Scientist: The target is a DUF177 domain-containing protein from Campylobacterales, with this sequence: MKIEFRKLPTVKKDFSTSLLSVKFEGTFCKISSTLAKFETTLRGTIECACCRCSETDTLDLDETFDFLVSDRVHKNEESEDLIIELNNDIIDFDEIIQSEVASFQSEYYLCDTCKENNEDFEKEF

The starting minibinder is: GEEEEEEEEEYRRVLRQLFESARRLLELLKGMTSPEAEALREELRGQMKMYRERGGREKDPKVLRRLIRRMKRKVYRVLQ

Modelled complex:
Amino acid sequence: MKIEFRKLPTVKKDFSTSLLSVKFEGTFCKISSTLAKFETTLRGTIECACCRCSETDTLDLDETFDFLVSDRVHKNEESEDLIIELNNDIIDFDEIIQSEVASFQSEYYLCDTCKENNEDFEKEF
Amino acid sequence: GEEEEEEEEEYRRVLRQLFESARRLLELLKGMTSPEAEALREELRGQMKMYRERGGREKDPKVLRRLIRRMKRKVYRVLQ
Repeated sequence: MKIEFRKLPTVKKDFSTSLLSVKFEGTFCKISSTLAKFETTLRGTIECACCRCSETDTLDLDETFDFLVSDRVHKNEESEDLIIELNNDIIDFDEIIQSEVASFQSEYYLCDTCKENNEDFEKEF
Repeated sequence: GEEEEEEEEEYRRVLRQLFESARRLLELLKGMTSPEAEALREELRGQMKMYRERGGREKDPKVLRRLIRRMKRKVYRVLQ
């Protein structure tokens, strides 16, 4: 699903889309000429892999995912808010889903077997 | 090219931010004894070790920024 940034309404509009067994739904609207606000959820299942043994597992998602979208480059790297900067004035919902899923897949995860056999992993920090 | 060099430099900058953020978050959790705080400390330390030893699984700076944001949200939720 793709939408042009300049065509976004100023009144909240509902949306629902899915990719890779993940449902991405919520509302969006423009809040200024350069910013839009998304108030969303991510629900579904994704594959993850154990950091120790690489065995595949399944992670259930039920996450609040609120963020801003901008058609300008922002240099505020210390902001707590997620700002997704657009290329070519296009909001690509599939790319947003894929990036967020990839960030979950990048989290530290140990399977049950590796948890039981965990060495003094934490003491090295 | 130039774009690849800029992305590699951005990755290194975001990776430094990941380690710095994790250290600050671990400091905020210091002394907390709840099971949620203990699990989150284990997660943060494991995350840092994974990136130190292997550079992590993900090299896209955008994805790493989302990971950093999520780590912060988890800690702040526990601190409430």

Colleague: Every structure and binding effect here is predicted by computer rather than measured.

Scientist: Is this binder improved by E to Q at position 43?

Colleague: It appears so, in the predictions. E43, on the binder's second helix, puts a negative charge near the target's E107. Glutamine has similar reach but is neutral, and hydrogen-bonds to E107, probably turning a repulsion into an attraction. This mutant becomes the template, the design that further mutations build on.

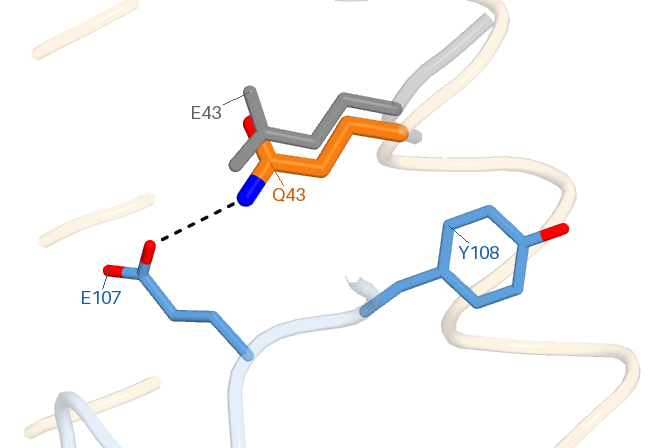
E to Q at position 43, with the old side chain gray, the new one orange, and target residues E107 and Y108 blue. The close-ups each come from a single predicted structure, whose polar contacts are dashed; the discussion ignores those that don't recur across predictions.

Scientist: How would you classify the effect of L to M at position 67?

Colleague: Predicted binding decreases. Either side chain rests against the target's S106 and E107 from the third helix, but binder R66 loses its packing against target S99 and E100. The more flexible methionine may seat this helix less well. Leucine stays.

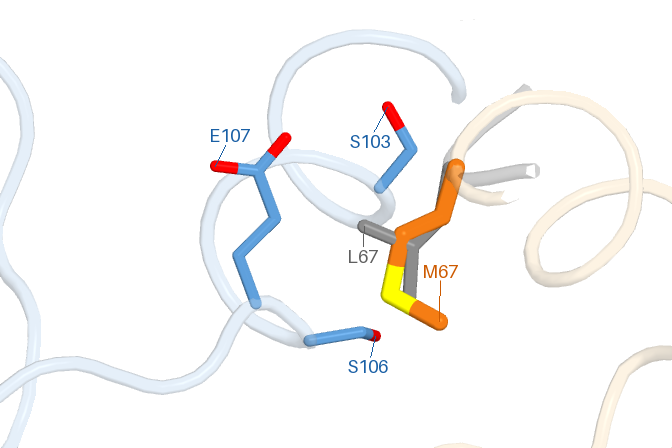
L to M at position 67, beside target S103, S106 and E107.

Scientist: Would M to A at position 50, with R to S at position 66, make the binder better?

Colleague: Probably not; the prediction is far worse. Binder M50 lies against target C51, while R66 forms a salt bridge with target E100 and hydrogen-bonds to the I96 backbone. The small replacements only graze the target. Binder R70 also loses its hydrogen bonds to target S103, and a new salt bridge from binder R73 to E100 apparently cannot compensate. Neither mutation can be blamed alone, and both are dropped.

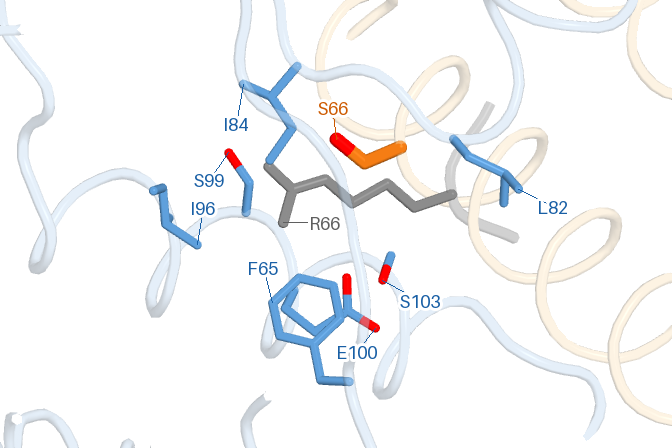
R to S at position 66, with target I96, S99, E100 and S103.

Scientist: Is binding gained or reduced with R to E at position 70?

Colleague: Greatly reduced, by prediction. R70, on the third helix, forms salt bridges with the target's E100 and E107, hydrogen-bonds to S103 and leans on F104. The mutant cannot be placed reliably, so its contacts are unknown, but glutamate would presumably be repelled between those acids. Arginine stays.

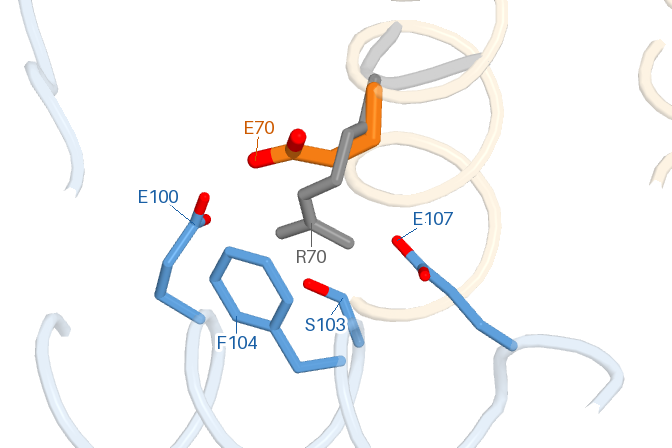
R to E at position 70, overlaid on the template's pose, with target E100, S103, F104 and E107.

Scientist: Does L to T at position 67 improve the binder?

Colleague: It appears not; modelled binding worsens sharply. Threonine hydrogen-bonds to the backbone of target S103 but gives up leucine's packing against S106 and E107. A short polar side chain seems a poor substitute for that nonpolar bulk, so the template keeps leucine.

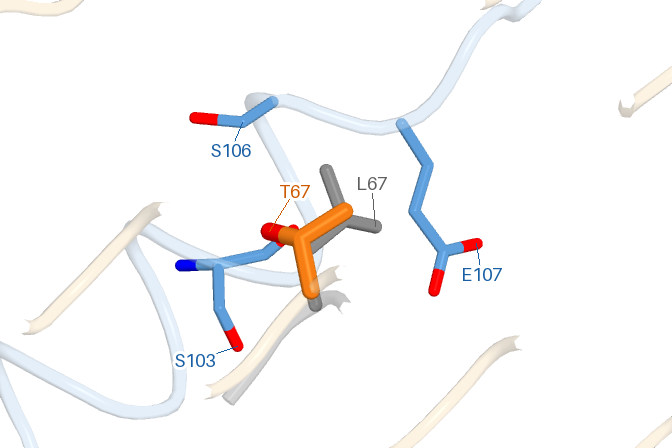
L to T at position 67, near target S103, S106 and E107.

Scientist: With K to H at position 49, is binding increased, decreased or unchanged?

Colleague: About unchanged, as computed. K49, on the second helix, has no stable partner on the target. Histidine settles against the target's F121, but that contact apparently adds little, and the mutation is not kept.

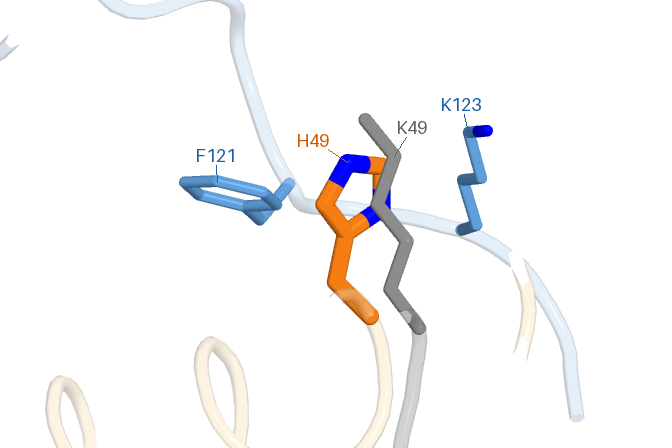
K to H at position 49, with target F121 and K123.

Scientist: Would Q to V at position 43 make a better binder?

Colleague: Probably not; it looks worse in the model. Valine's side chain cannot make glutamine's hydrogen bond to target E107, and only brushes Y108. This suggests that glutamine offers useful reach and polarity as well as neutrality. Q43 remains.

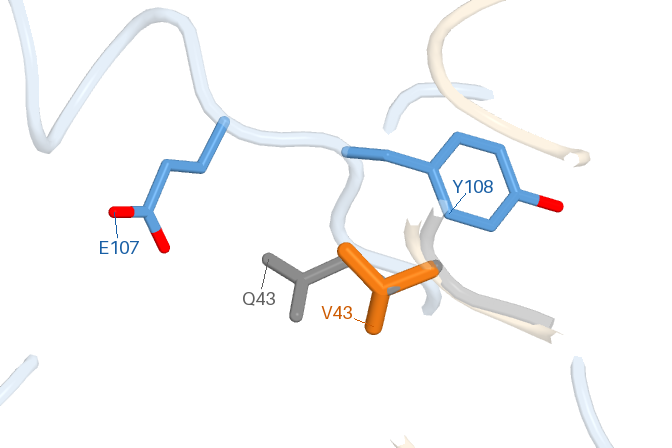
Q to V at position 43, beside target E107 and Y108.

Scientist: Is binding gained or reduced with R to K at position 57 plus L to M at position 67?

Colleague: Reduced, the prediction says. R57, in a binder loop, touches target A49 and hydrogen-bonds to the C50 backbone; lysine bonds to the A49 backbone instead. Methionine keeps leucine's partners, but binder V63 loses contact with target S99. Methionine is unfavorable alone, so lysine need not be responsible. Neither is kept.

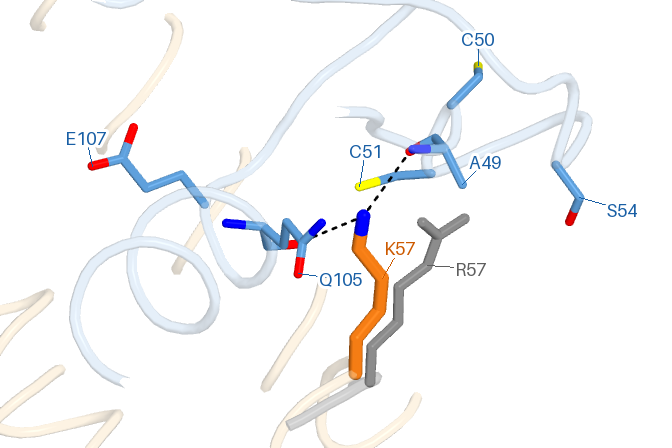
R to K at position 57, with target A49, C50 and C51.

Scientist: Is the binder improved by R to H at position 66?

Colleague: It appears so; predicted binding strengthens. This third-helix position gives up its salt bridge to target E100 and its hydrogen bond to the I96 backbone. Histidine still sits against S99 and E100, hydrogen-bonds to E100, and adds packing with the target's F65 and L82. Its compact, polar ring may suit a spot where hydrophobic and acidic residues meet. This mutant is the new template.

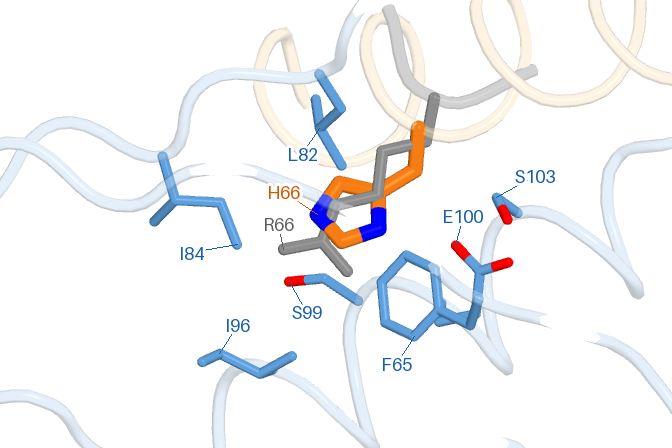
R to H at position 66, among target F65, L82, I96, S99 and E100.

Scientist: How would you classify Q to R at position 17 together with K to R at position 74?

Colleague: Computed binding increases. Q17, on the first helix, makes no lasting contact, whereas arginine reaches the target's E77 and forms a salt bridge. Position 74, on the third helix, pairs with target E107 either way. Elsewhere, binder Q43 shifts its hydrogen bond from target E107 to the Y108 backbone, binder H66 adds one to the E100 backbone, and binder R57 lets go of target A49. The new charge pair is a plausible contributor, but neither mutation is tested alone. Both enter the template.

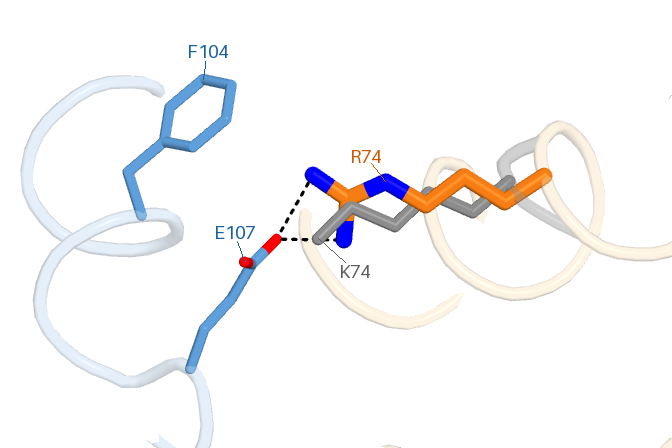
K to R at position 74, with target F104 and E107.

Scientist: Would L to M at position 67 make this template better?

Colleague: Probably not; it again looks worse in the prediction. Leucine lies against target E107, while methionine moves to S106, and binder Y76 loses contact with target E80. Leucine's branched shape may position the helix better, and it stays.

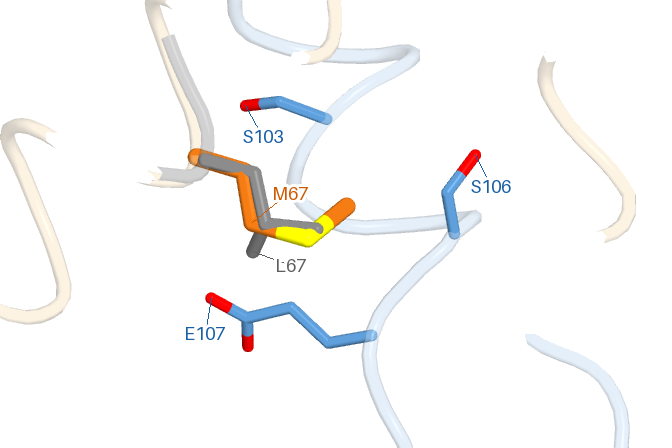
L to M at position 67, near target S103, S106 and E107.

Scientist: Is binding gained or reduced with R to K at position 57 alone?

Colleague: Neither; it is predicted to be about the same. In this template, neither loop side chain holds on to the target, which may explain the tolerance. Binder K49 gains a hydrogen bond to the backbone of target F121, without evident benefit. The template is unchanged.

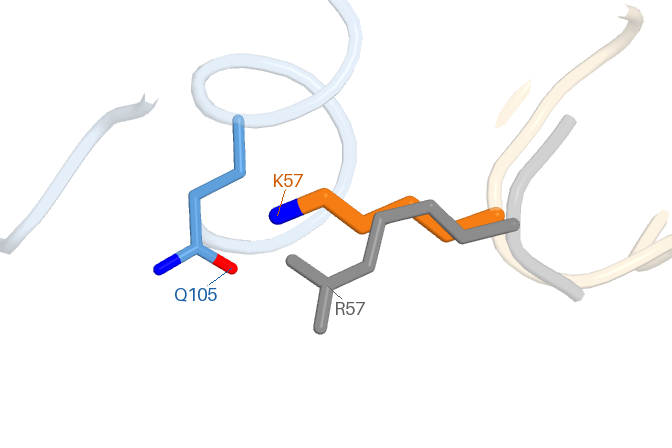
R to K at position 57, with target Q105.

Scientist: Is the binder improved by K to Q at position 72?

Colleague: It appears not; modelled binding worsens. On the third helix, lysine only skims target S79 and glutamine only skims E80, so direct contacts don't explain it. Losing a positive charge near an acidic target loop might matter. K72 is retained.

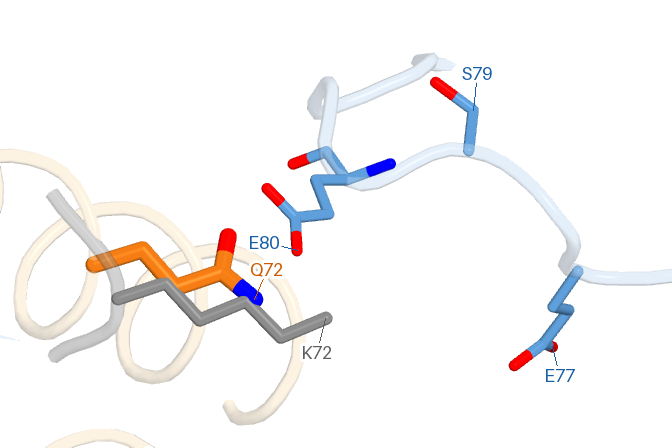
K to Q at position 72, beside target E77, S79 and E80.

Scientist: Classify L to M at position 67 combined with K to Q at position 72: increased, decreased or unchanged?

Colleague: Greatly decreased, in the predictions. Methionine keeps the contact with target E107, and glutamine now rests on E80. Binder Q47 loses its hydrogen bond to the target's S106 backbone, and binder Q43 its packing against Y108, though contacts appear elsewhere, including a salt bridge from binder R24 to target E80. Each mutation is unfavorable alone, and their costs seem to accumulate. Both are discarded.

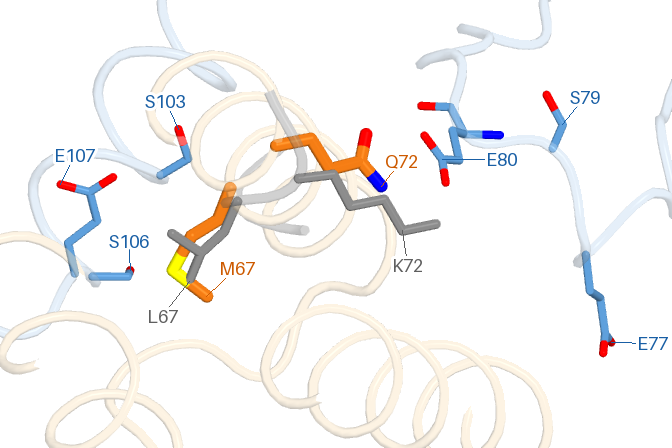
L to M at position 67 and K to Q at position 72, with target S79, E80, S106 and E107.

Scientist: Would R to K at position 57 with L to M at position 67 make the current template better?

Colleague: Probably not; expected binding is weaker. Lysine picks up a contact with target S106, and methionine trades E107 for S103 and S106. Binder R65 gains a salt bridge to target E77, but binder M50 and R54 both release target C51. Given the single mutants, methionine is the likelier cause. Neither mutation is carried forward.

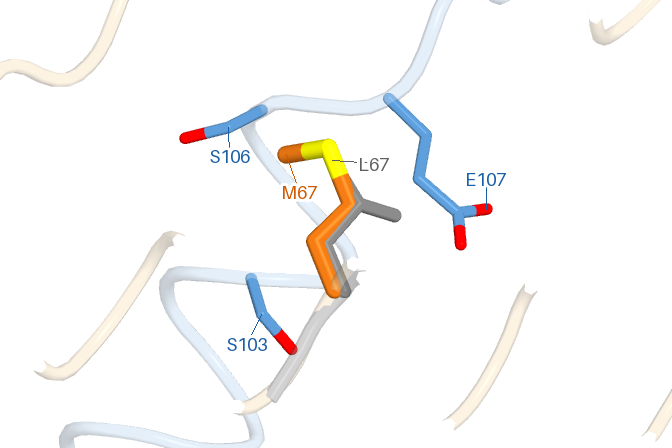
L to M at position 67, alongside target S103, S106 and E107.

Scientist: Is binding gained or reduced with H back to R at position 66?

Colleague: Reduced, by a large predicted margin. Arginine recovers the salt bridge to target E100 and the bond to the I96 backbone, but loses histidine's contact with F65 and its bond to the E100 backbone. Binder Y76 also leaves target E80. The ring's fit seems to matter more here than a full positive charge, so histidine stays.

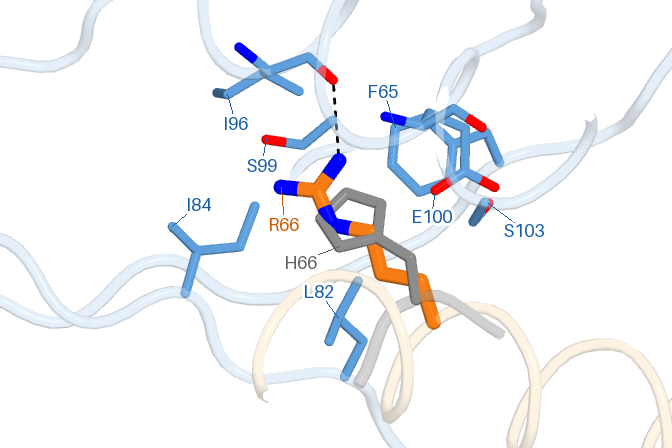
H to R at position 66, among target F65, L82, I96, S99 and E100.

Scientist: Which design comes out best overall?

Colleague: The template carrying Q to R at position 17, E to Q at position 43, R to H at position 66 and K to R at position 74. It is predicted to bind far better than the start, with a confidently modelled interface. Its sequence is: GEEEEEEEEEYRRVLRRLFESARRLLELLKGMTSPEAEALREQLRGQMKMYRERGGREKDPKVLRHLIRRMKRRVYRVLQ

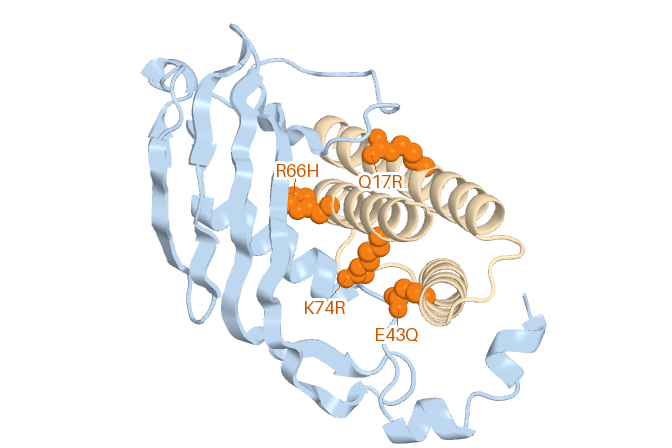
The whole final complex, with the target pale blue, the binder pale orange, and side chains that differ from the start as orange spheres.

Scientist: So what does this target want from a binder?

Colleague: The predictions favor positive side chains facing its acidic surface, with a close fit along the binder's third helix. There, R70 spans target E100 and E107, and R74 also pairs with E107. Position 66 does best with histidine, against target F65, L82 and E100, and position 67 with leucine. Near the target's loop from E77 to E80, lysine is preferred to glutamine at binder position 72, and binder R13 and R17 pair with E77, although R17 is supported only jointly with R74.

On the second helix, the favored design uses neutral, polar Q43 and Q47 to hydrogen-bond to the target's backbone around Y108, and M50 to cover target C51. Binder positions 49 and 57 tolerate the replacements tried.

The predictions argue against glutamate at positions 43 or 70, valine at 43, methionine or threonine at 67, and shrinking 50 and 66 together. They also disfavor arginine at 66, where even on this acidic target a well-fitting ring appears to be worth more than a salt bridge.